# Supplementary Note: Sequence Changes in a Nanobody Against a DUF4142 Domain-Containing Protein

The target is a DUF4142 domain-containing protein, possibly represented here by only one of its domains. The binder is a nanobody (VHH) of 112 residues. All structures and binding effects described below are computed, not measured, and may be wrong.

Target sequence: MKRLLIASGFAIVLASSAFGQSAAEKTGVNSLIGVAPKTEDFVTEAAASDMFEIASSKLALERSDDATKTFAQQMITDHQKTTEEIKALVSAGKVKATIPTDMSKSERNMLDKLQKLQGDDFVKQYHSDQEEAHEAAVDLFKRYGDGGDNADLKAWAAKTRPALEHHLQMAKDLNK

Starting nanobody sequence: EVQLVESGGGLVQAGGSLRLSCVASGITISTRTMAWYRQPPGNERDWVATILGKHLFYADSVKGRFTVSRDNAKNTLYLQMNSLEPEDTATYYCWDYQDNIWGQGTLVTVSS

Backbone model:
């Protein structure tokens, strides 16, 4: 019976704690089991991802071949649009979340690495980063669009996901 | 009103060729990111090719065999499909990225 509380602890961990769900999102457990993050975590991750996409793509506009520059311009345009749409949902009172002012530590490390590269080394790393980042974004938007806890943001995530999937397909082609 | 109408599908033997057309109205395709998708029987819709500006992107499974292009005077997107394989059997859809508009599709059947 005393050990059953520990066993019941694993059953309780996923269902009952907002703090535990934020940790599950940050550690990748939610992604592994296909569980949506809470609204606050989704907004943080989506907006931070947009910051990385825009910053890394601005570097690509200066350091890349013409095909990669054209892709990068599309990334800047589209990820500015997703940030504007998230801000609109927040400012309209439909979504209760704080828009972050900086990208994640992982995304900052990726950007710092890109900033040190030039020529073919930059282009290869940028293509790899674009595929990796869009795989993460598609997964995030799928999980939230399927099971998110805010109806307006859930619908928005589902509507936006096809564009992110298309970005991923182009990134995969570039990364060959 | 934006409309995309695909045509040119049909039955072809393996190794053969087809050219699909997607006629657009209500938009000017030269200013759009346009794509082809396909849905094999009983499967999800798969990306085939994209034209973004002057640059062409392809799925690995079709690279070297398929070519996307457009004729701006006819407001028409094309997919030239060569060296067709039975695995290319699908309904092919044209897609306007900016407005998220799909055509109704054209069936391609590749027999062995």

Residues are numbered sequentially along each chain, not by an antibody scheme.

## The site and the starting interface

The site lies mainly on two helical stretches of the target. One presents D66, A67, T70, F71, Q74, D78 and K81; the other runs from K159 to L174 and includes P162, A163, H166, H167, Q169, M170 and D173. K176 sits in a loop just beyond. The surface thus mixes acidic residues, histidines and small greasy patches.

In the starting model, binder CDR2 covers much of this surface. T50 hydrogen-bonds to target H166, L52 rests against T70 and Q74, H55 engages D66, A67 and T70, and F57 covers M170, D173 and L174. From CDR1, T33 hydrogen-bonds to Q74. In CDR3, W95 lies against H166, while Y97 contacts D78, A163 and H166 and hydrogen-bonds to D78 and H167. At the edge, framework residues D60 and K63 form salt bridges with K176 and D173.

## H55L + W95N

If the nanobody is edited by H55L + W95N, it is predicted to bind the target far less strongly, so the parent sequence is kept. Binder H55, in CDR2, starts with hydrogen bonds to target D66 and T70. L55 retains contact with A67 and T70 but has no polar group to offer D66. In CDR3, W95 covers H166, whereas N95 makes no lasting contact. Lost polar pairing and lost aromatic surface could both contribute; the pair does not separate them.

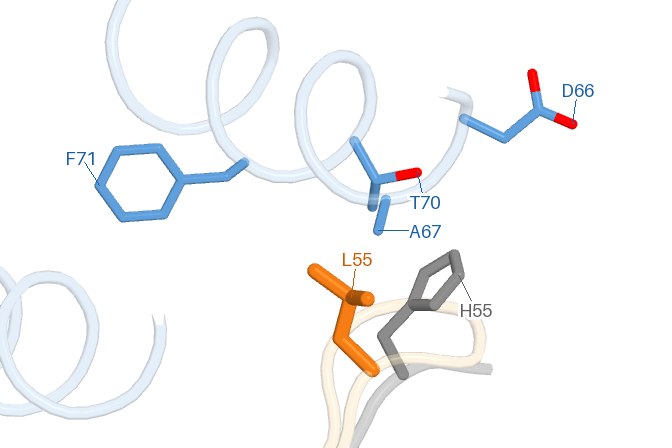
Close-up of H55L near target residues D66, A67, T70 and F71, with the old side chain gray, the new one orange and the target's residues blue. Throughout, dashed lines are the polar contacts of just the one model drawn; the text follows the consensus of the predictions, so the two can differ.

## L56W + F57I

Relative to the parent sequence, L56W + F57I probably binds much worse, and it is not carried forward. These neighbors sit in CDR2. L56 only grazes target D173, while F57 covers M170, D173 and L174. The variant yields no dependable placement, so its new contacts cannot be read. Isoleucine is shorter than phenylalanine and may cover less of this patch, though the bulky W56 could equally be involved.

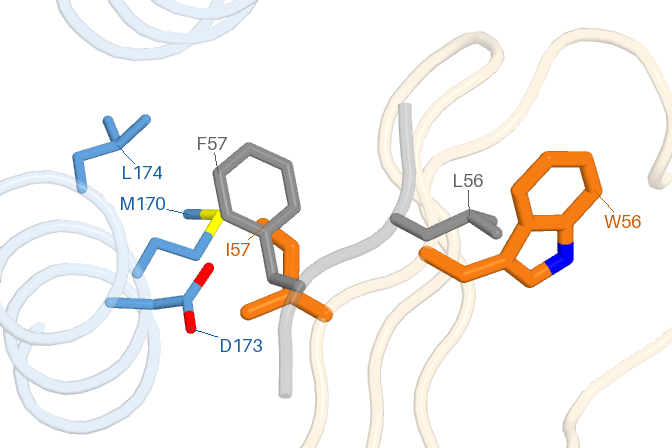
Close-up of L56W and F57I near target residues M170, D173 and L174.

## F57G + Y97F

The F57G + Y97F variant seems to hurt predicted binding badly, and the parent sequence remains in place. Glycine removes the entire side chain that F57 lays over target M170, D173 and L174. In CDR3, Y97F keeps the ring but deletes the hydroxyl, and with it the means of hydrogen bonding to D78 and H167. The model gives no reliable pose for the variant. Either loss is a plausible cause, and they are not tested apart here.

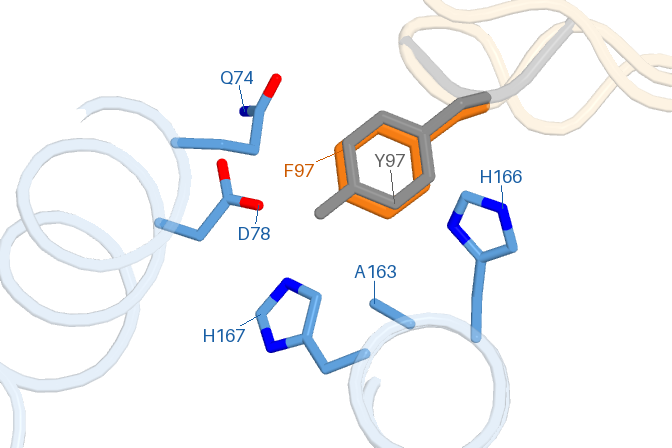
Close-up of Y97F laid onto the parent pose, near target residues Q74, D78, A163, H166 and H167.

## T50K

If the nanobody is edited by T50K, the expected result is far weaker binding to the target, and the mutation is dropped. T50, at the start of CDR2, is a small residue that both touches and hydrogen-bonds to target H166. Lysine is much longer and positively charged, and the model finds no trustworthy arrangement for it. Bulk and charge where a compact polar residue had fitted are the likely difficulty.

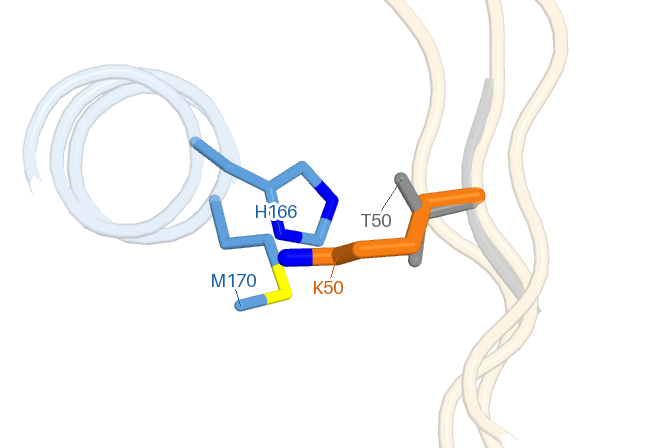
Close-up of T50K laid onto the parent pose, near target residues H166 and M170.

## F57V + Y58W

Relative to the parent sequence, F57V + Y58W is probably a much weaker binder, by prediction, and it is set aside. F57 spreads over target M170, D173 and L174; valine is considerably smaller. Next to it, Y58 hydrogen-bonds to D173 through its backbone, so that contact does not depend directly on the tyrosine side chain. With no settled pose for the variant, the shorter side chain at 57 is only a possible reason, and W58 may share the blame.

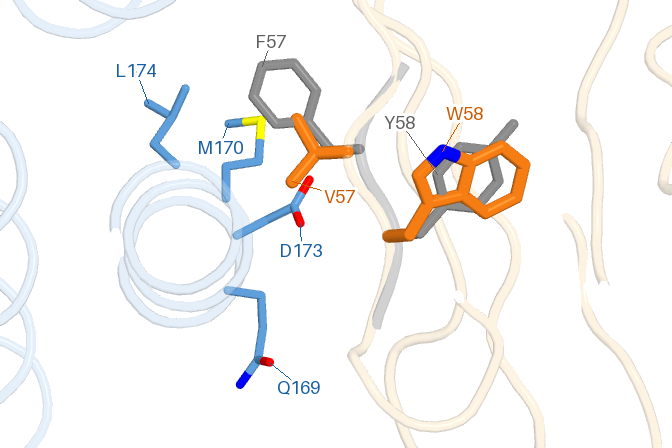
Close-up of F57V and Y58W laid onto the parent pose, near target residues Q169, M170, D173 and L174.

## H55W

The H55W mutation seems to hurt predicted binding, though not drastically, and H55 is retained. W55 still covers target D66, A67 and T70 and keeps a hydrogen bond to T70. What disappears is the hydrogen bond to D66. As this mutation stands alone, the result bears directly on position 55: contact area is preserved, but the polar link to an acidic residue is not, which may account for the drop.

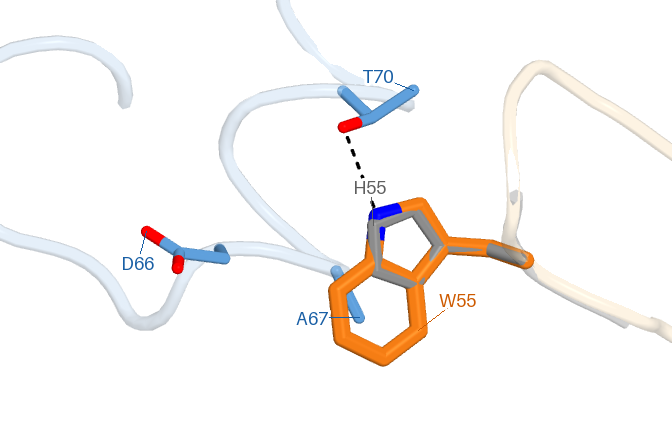
Close-up of H55W near target residues D66, A67 and T70.

## L56P + F57M

If the nanobody is edited by L56P + F57M, it is predicted to bind the target more strongly, and the pair enters the parent sequence. M57 reaches the same target residues as F57 did: M170, D173 and L174. P56 makes no lasting contact, where L56 had grazed D173. Elsewhere, L52 gains F71 and M170, and Y97 gains Q74, while H55 loses its packing against T70 and Y58 its backbone hydrogen bond to D173. Methionine's long, flexible, greasy side chain suits this patch, but the gain cannot be assigned to one mutation.

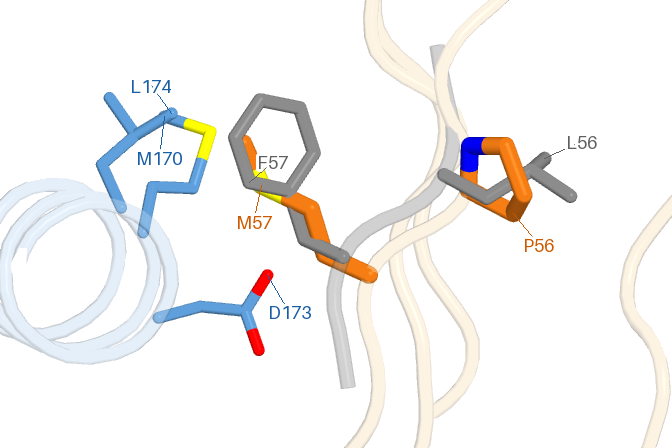
Close-up of L56P and F57M near target residues M170, D173 and L174.

## T33Q + Y97R

Relative to the parent sequence, now carrying P56 and M57, T33Q + Y97R probably binds much worse, and neither mutation is kept. T33, in CDR1, hydrogen-bonds to target Q74. Y97 touches Q74, D78, A163, H166 and H167 and hydrogen-bonds to D78. Arginine could in principle pair with acidic D78, yet no convincing pose emerges. Loss of the aromatic ring among these residues is one possible reason; the longer Q33 is another.

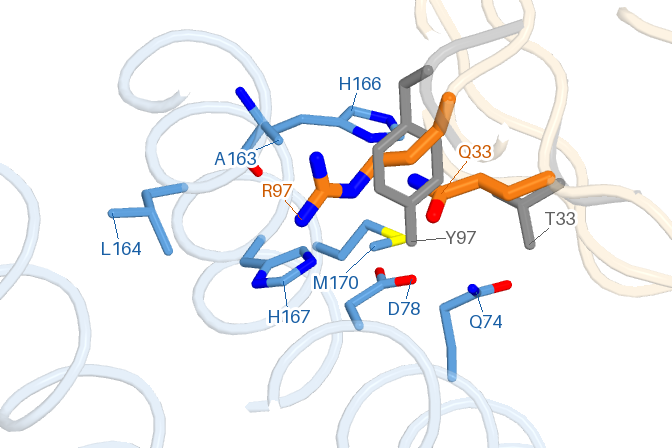
Close-up of T33Q and Y97R laid onto the parent pose, near target residues including Q74, D78, A163, H166, H167 and M170.

## L52V + Y97W

The L52V + Y97W variant seems, by prediction, to hurt binding severely, so the parent sequence is unchanged. L52 in CDR2 now lies against target T70, F71 and M170, and valine is a shorter filler for that greasy spot. Y97W keeps an aromatic ring but is bulkier and loses the hydroxyl. The interface is not modelled with confidence, and the combined result leaves open which change matters more.

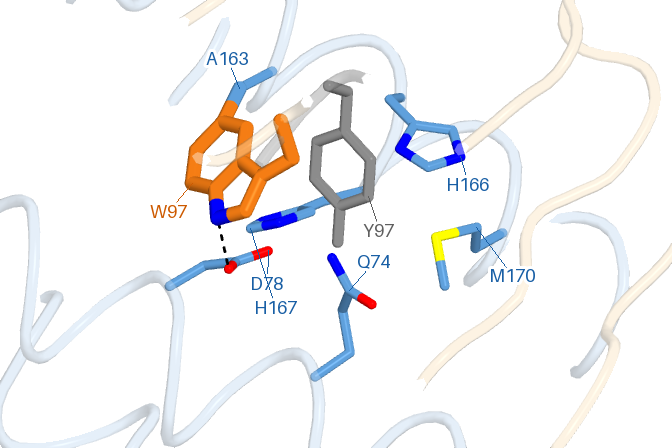
Close-up of Y97W near target residues Q74, D78, A163, H166, H167 and M170.

## L52F + W95T

If the nanobody is edited by L52F + W95T, it is predicted to bind the target far less strongly, and both mutations are discarded. Phenylalanine at 52 stays greasy but is larger than the leucine resting against target T70, F71 and M170. Threonine at 95 gives up most of the surface that W95 places on P162 and H166. The variant's pose is unreliable. The lost aromatic surface is a reasonable suspect, with a poor fit at 52 not excluded.

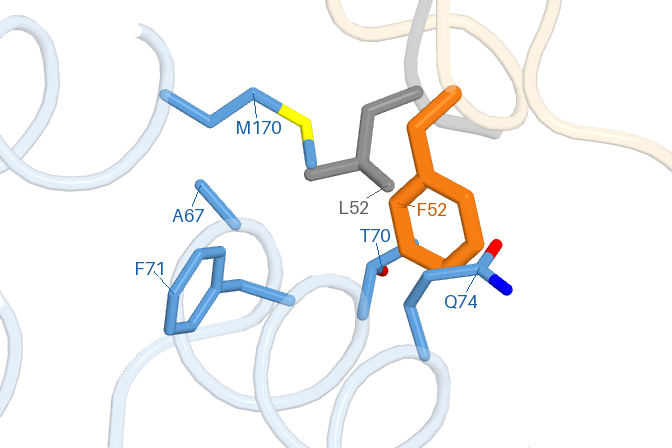
Close-up of L52F laid onto the parent pose, near target residues A67, T70, F71, Q74 and M170.

## W95L

Relative to the parent sequence, W95L probably binds much worse, according to the model, and W95 stays. This single mutation tests the CDR3 tryptophan directly. Leucine is still greasy, but it lacks the broad aromatic surface that W95 sets against target P162 and H166. No firm pose is recovered. The likely inference is that greasiness alone is not enough here and that the size or aromatic character of tryptophan counts.

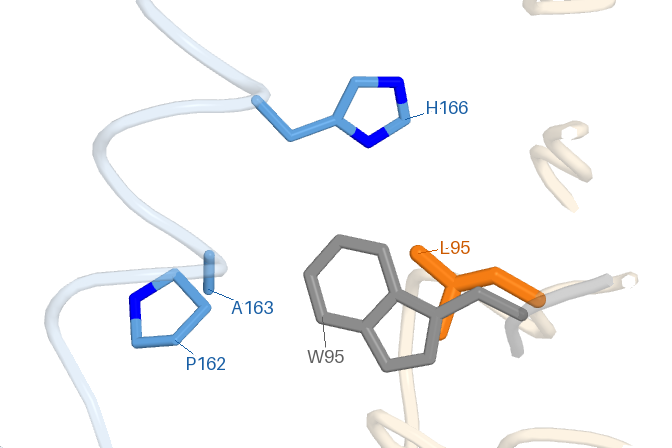
Close-up of W95L near target residues P162, A163 and H166.

## T33N + Y97S

The T33N + Y97S variant seems to hurt predicted binding, by a moderate margin, and is not adopted. N33 keeps the hydrogen bond to target Q74 and even adds packing against it. S97, by contrast, retains only a glancing contact with H166, having lost Q74, D78, A163 and H167. The small serine is therefore the likelier weak point, although the two mutations are not separated.

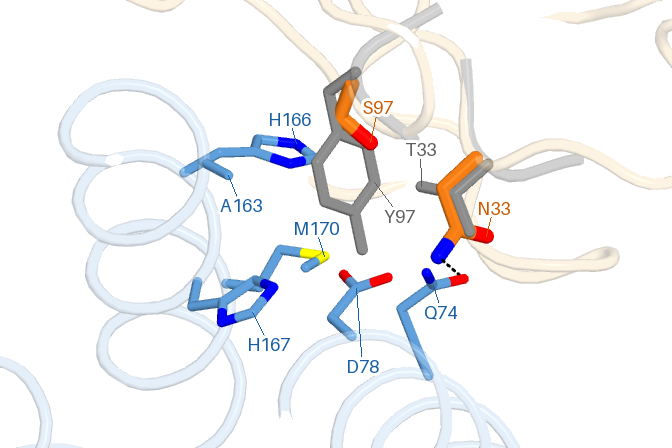
Close-up of T33N and Y97S near target residues Q74, D78, A163, H166, H167 and M170.

## Y97R

If the nanobody is edited by Y97R alone, binding to the target is expected to be far weaker, and Y97 is kept. The single mutation is enough for a large predicted loss without any change at T33. Arginine replaces a ring that touches target Q74, D78, A163, H166 and H167, and the model cannot place the result confidently. Nearby D78 might have welcomed the positive charge, but that evidently does not make up for the missing ring.

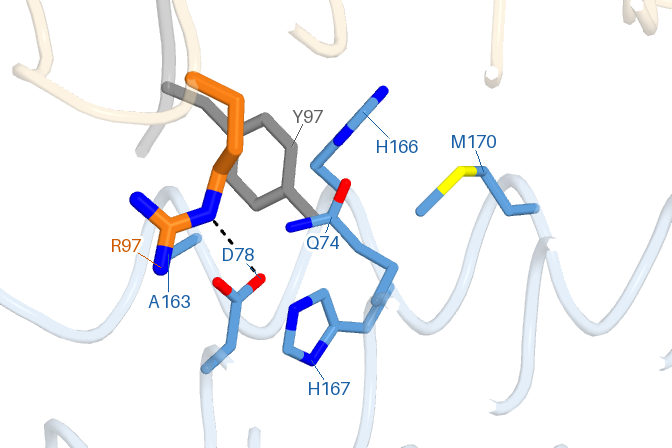
Close-up of Y97R near target residues Q74, D78, A163, H166, H167 and M170.

## Y58N + Q98M

Relative to the parent sequence, Y58N + Q98M probably binds better, as modelled, and both mutations are carried forward. In CDR2, Y58 had only brushed target D173; N58 lightly meets D173 and K176. In CDR3, Q98 had brushed K81, and M98 now hydrogen-bonds to K81 through its backbone. That bond does not come from the methionine side chain itself. The contact changes are modest and do not show which mutation helps.

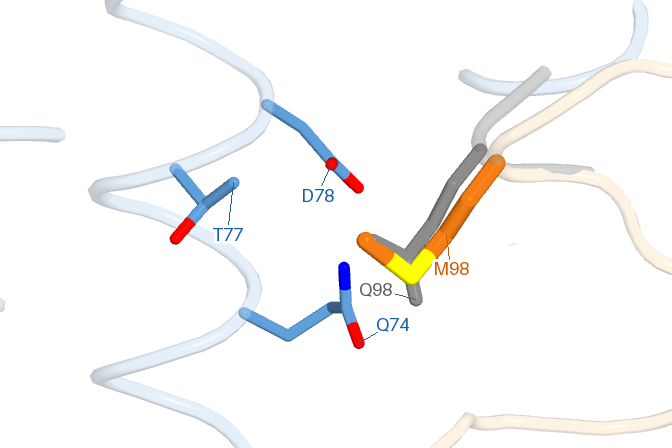
Close-up of Q98M near target residues Q74, T77 and D78.

## M57F

The M57F mutation seems to hurt predicted binding, so M57 remains. This restores the original phenylalanine within the updated parent sequence. F57 touches the same target residues as M57: M170, D173 and L174. Around it, L52 trades M170 for Q74, H55 regains T70, N58 gains a backbone hydrogen bond to D173, and Y97 loses its hydrogen bond to Q74. These mixed shifts do not clearly explain the drop, but the comparison does isolate a preference for methionine in this background.

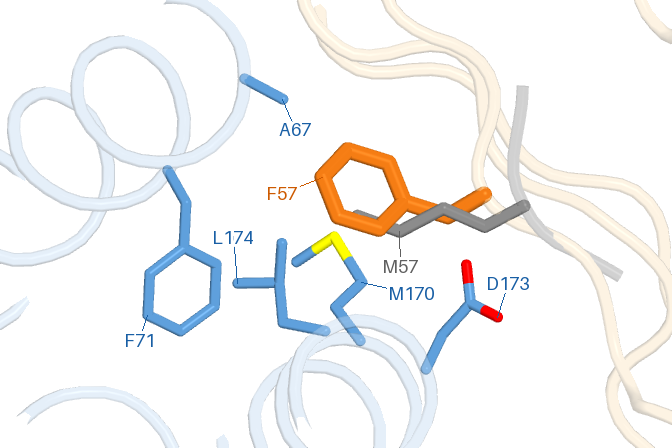
Close-up of M57F near target residues A67, F71, M170, D173 and L174.

## G53A + N58Q

If the nanobody is edited by G53A + N58Q, it is predicted to bind the target far less strongly, and the parent sequence stands. Both positions are in CDR2 and touch the target only lightly: G53 meets T70, and N58 meets D173 and K176. Each mutation adds a little bulk, yet the variant has no dependable pose. Such slight contacts do not explain so large a loss, and the responsible mutation is unknown.

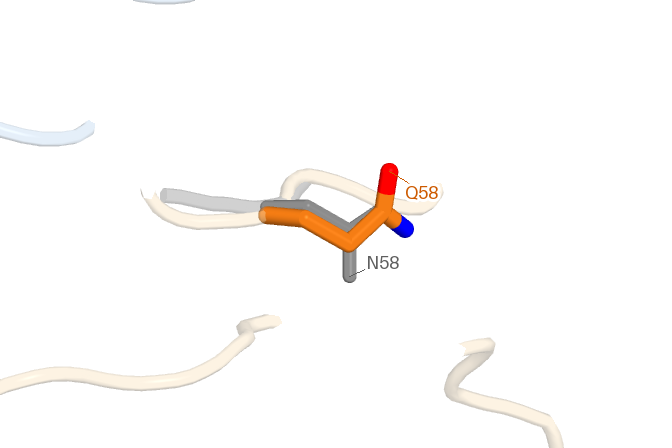
Close-up of N58Q, where no target residue lies close enough to be drawn.

## Y97H

Relative to the parent sequence, Y97H probably binds better, on the model's evidence, and H97 is carried forward. Y97 had hydrogen-bonded to target Q74 and D78 while packing on Q74, D78, A163 and H166. H97 packs on fewer residues, A163 and H166, but hydrogen-bonds to D78 and H166. A smaller ring that still offers polar groups may suit this mixed pocket. Because the mutation is alone, the predicted gain belongs to it.

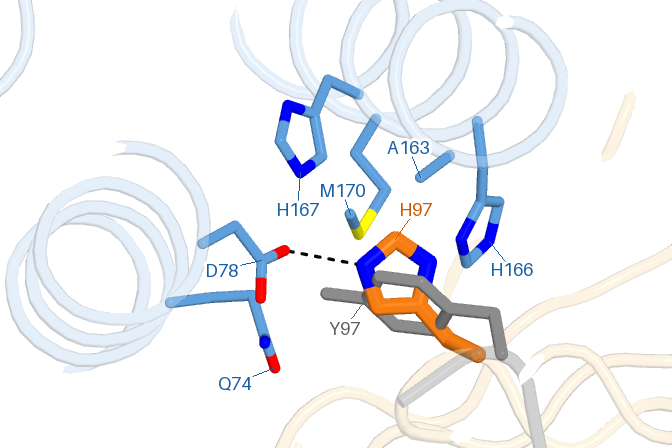
Close-up of Y97H near target residues Q74, D78, A163, H166, H167 and M170.

## L52N + H97K

The L52N + H97K variant seems to hurt predicted binding greatly, and neither mutation is kept. Asparagine puts a polar group where L52 meets target T70, F71 and M170. Lysine removes the ring of H97, which contacts A163 and H166 and hydrogen-bonds to D78 and H166. No credible pose results. Both replacements look ill-matched to their surroundings, and their shares of the loss cannot be told apart.

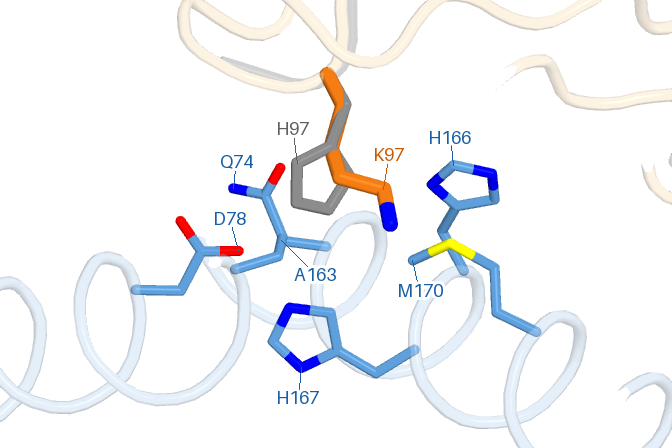
Close-up of H97K laid onto the parent pose, near target residues Q74, D78, A163, H166, H167 and M170.

## The final sequence

The best predicted design is the parent sequence that emerges after Y97H. It combines L56P, F57M, Y58N, Y97H and Q98M, and is predicted to bind far better than the starting nanobody, with a confidently modelled interface.

Final nanobody sequence: EVQLVESGGGLVQAGGSLRLSCVASGITISTRTMAWYRQPPGNERDWVATILGKHPMNADSVKGRFTVSRDNAKNTLYLQMNSLEPEDTATYYCWDHMDNIWGQGTLVTVSS

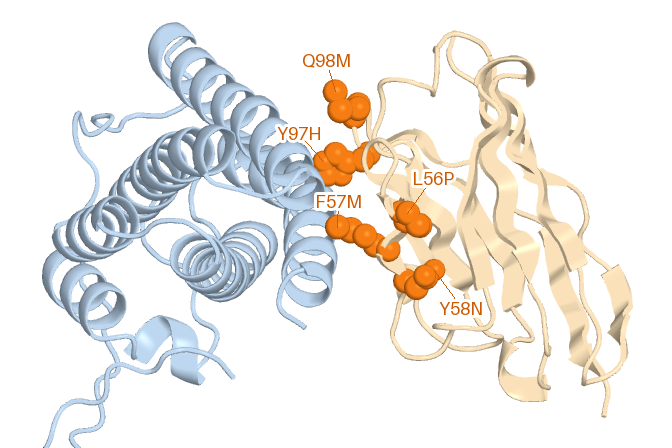
The whole final complex, with the target pale blue, the nanobody pale orange and the side chains that differ from the start shown as orange spheres.

## What this target wants from a binder

The predictions favor a broad aromatic residue at 95, facing target P162 and H166: tryptophan is the best residue tried, and leucine alone is costly. At 97, they favor a ring that can also hydrogen-bond near D78 and H166. Histidine improves on tyrosine and arginine alone fails badly, while phenylalanine, tryptophan, serine and lysine were tried only alongside other mutations.

In CDR2, position 57 favors a long, flexible, greasy side chain over M170 and L174. Methionine outperforms phenylalanine directly; the shorter options came in pairs. Position 55 favors histidine, whose hydrogen bond to D66 is lost with tryptophan. Position 50 favors small, polar threonine beside H166, and lysine there is best avoided. Leucine at 52 fits the patch formed by T70, F71 and M170, but every alternative was paired with another mutation, so that lesson is less certain.

T33 consistently hydrogen-bonds to Q74, though its own importance is unresolved. The separate contributions of P56, N58 and M98 are also unknown. Overall, the predictions favor keeping the well-packed aromatic and greasy contacts, placing hydrogen-bonding groups near D66, D78 and H166, and avoiding long, positively charged side chains at 50 and 97.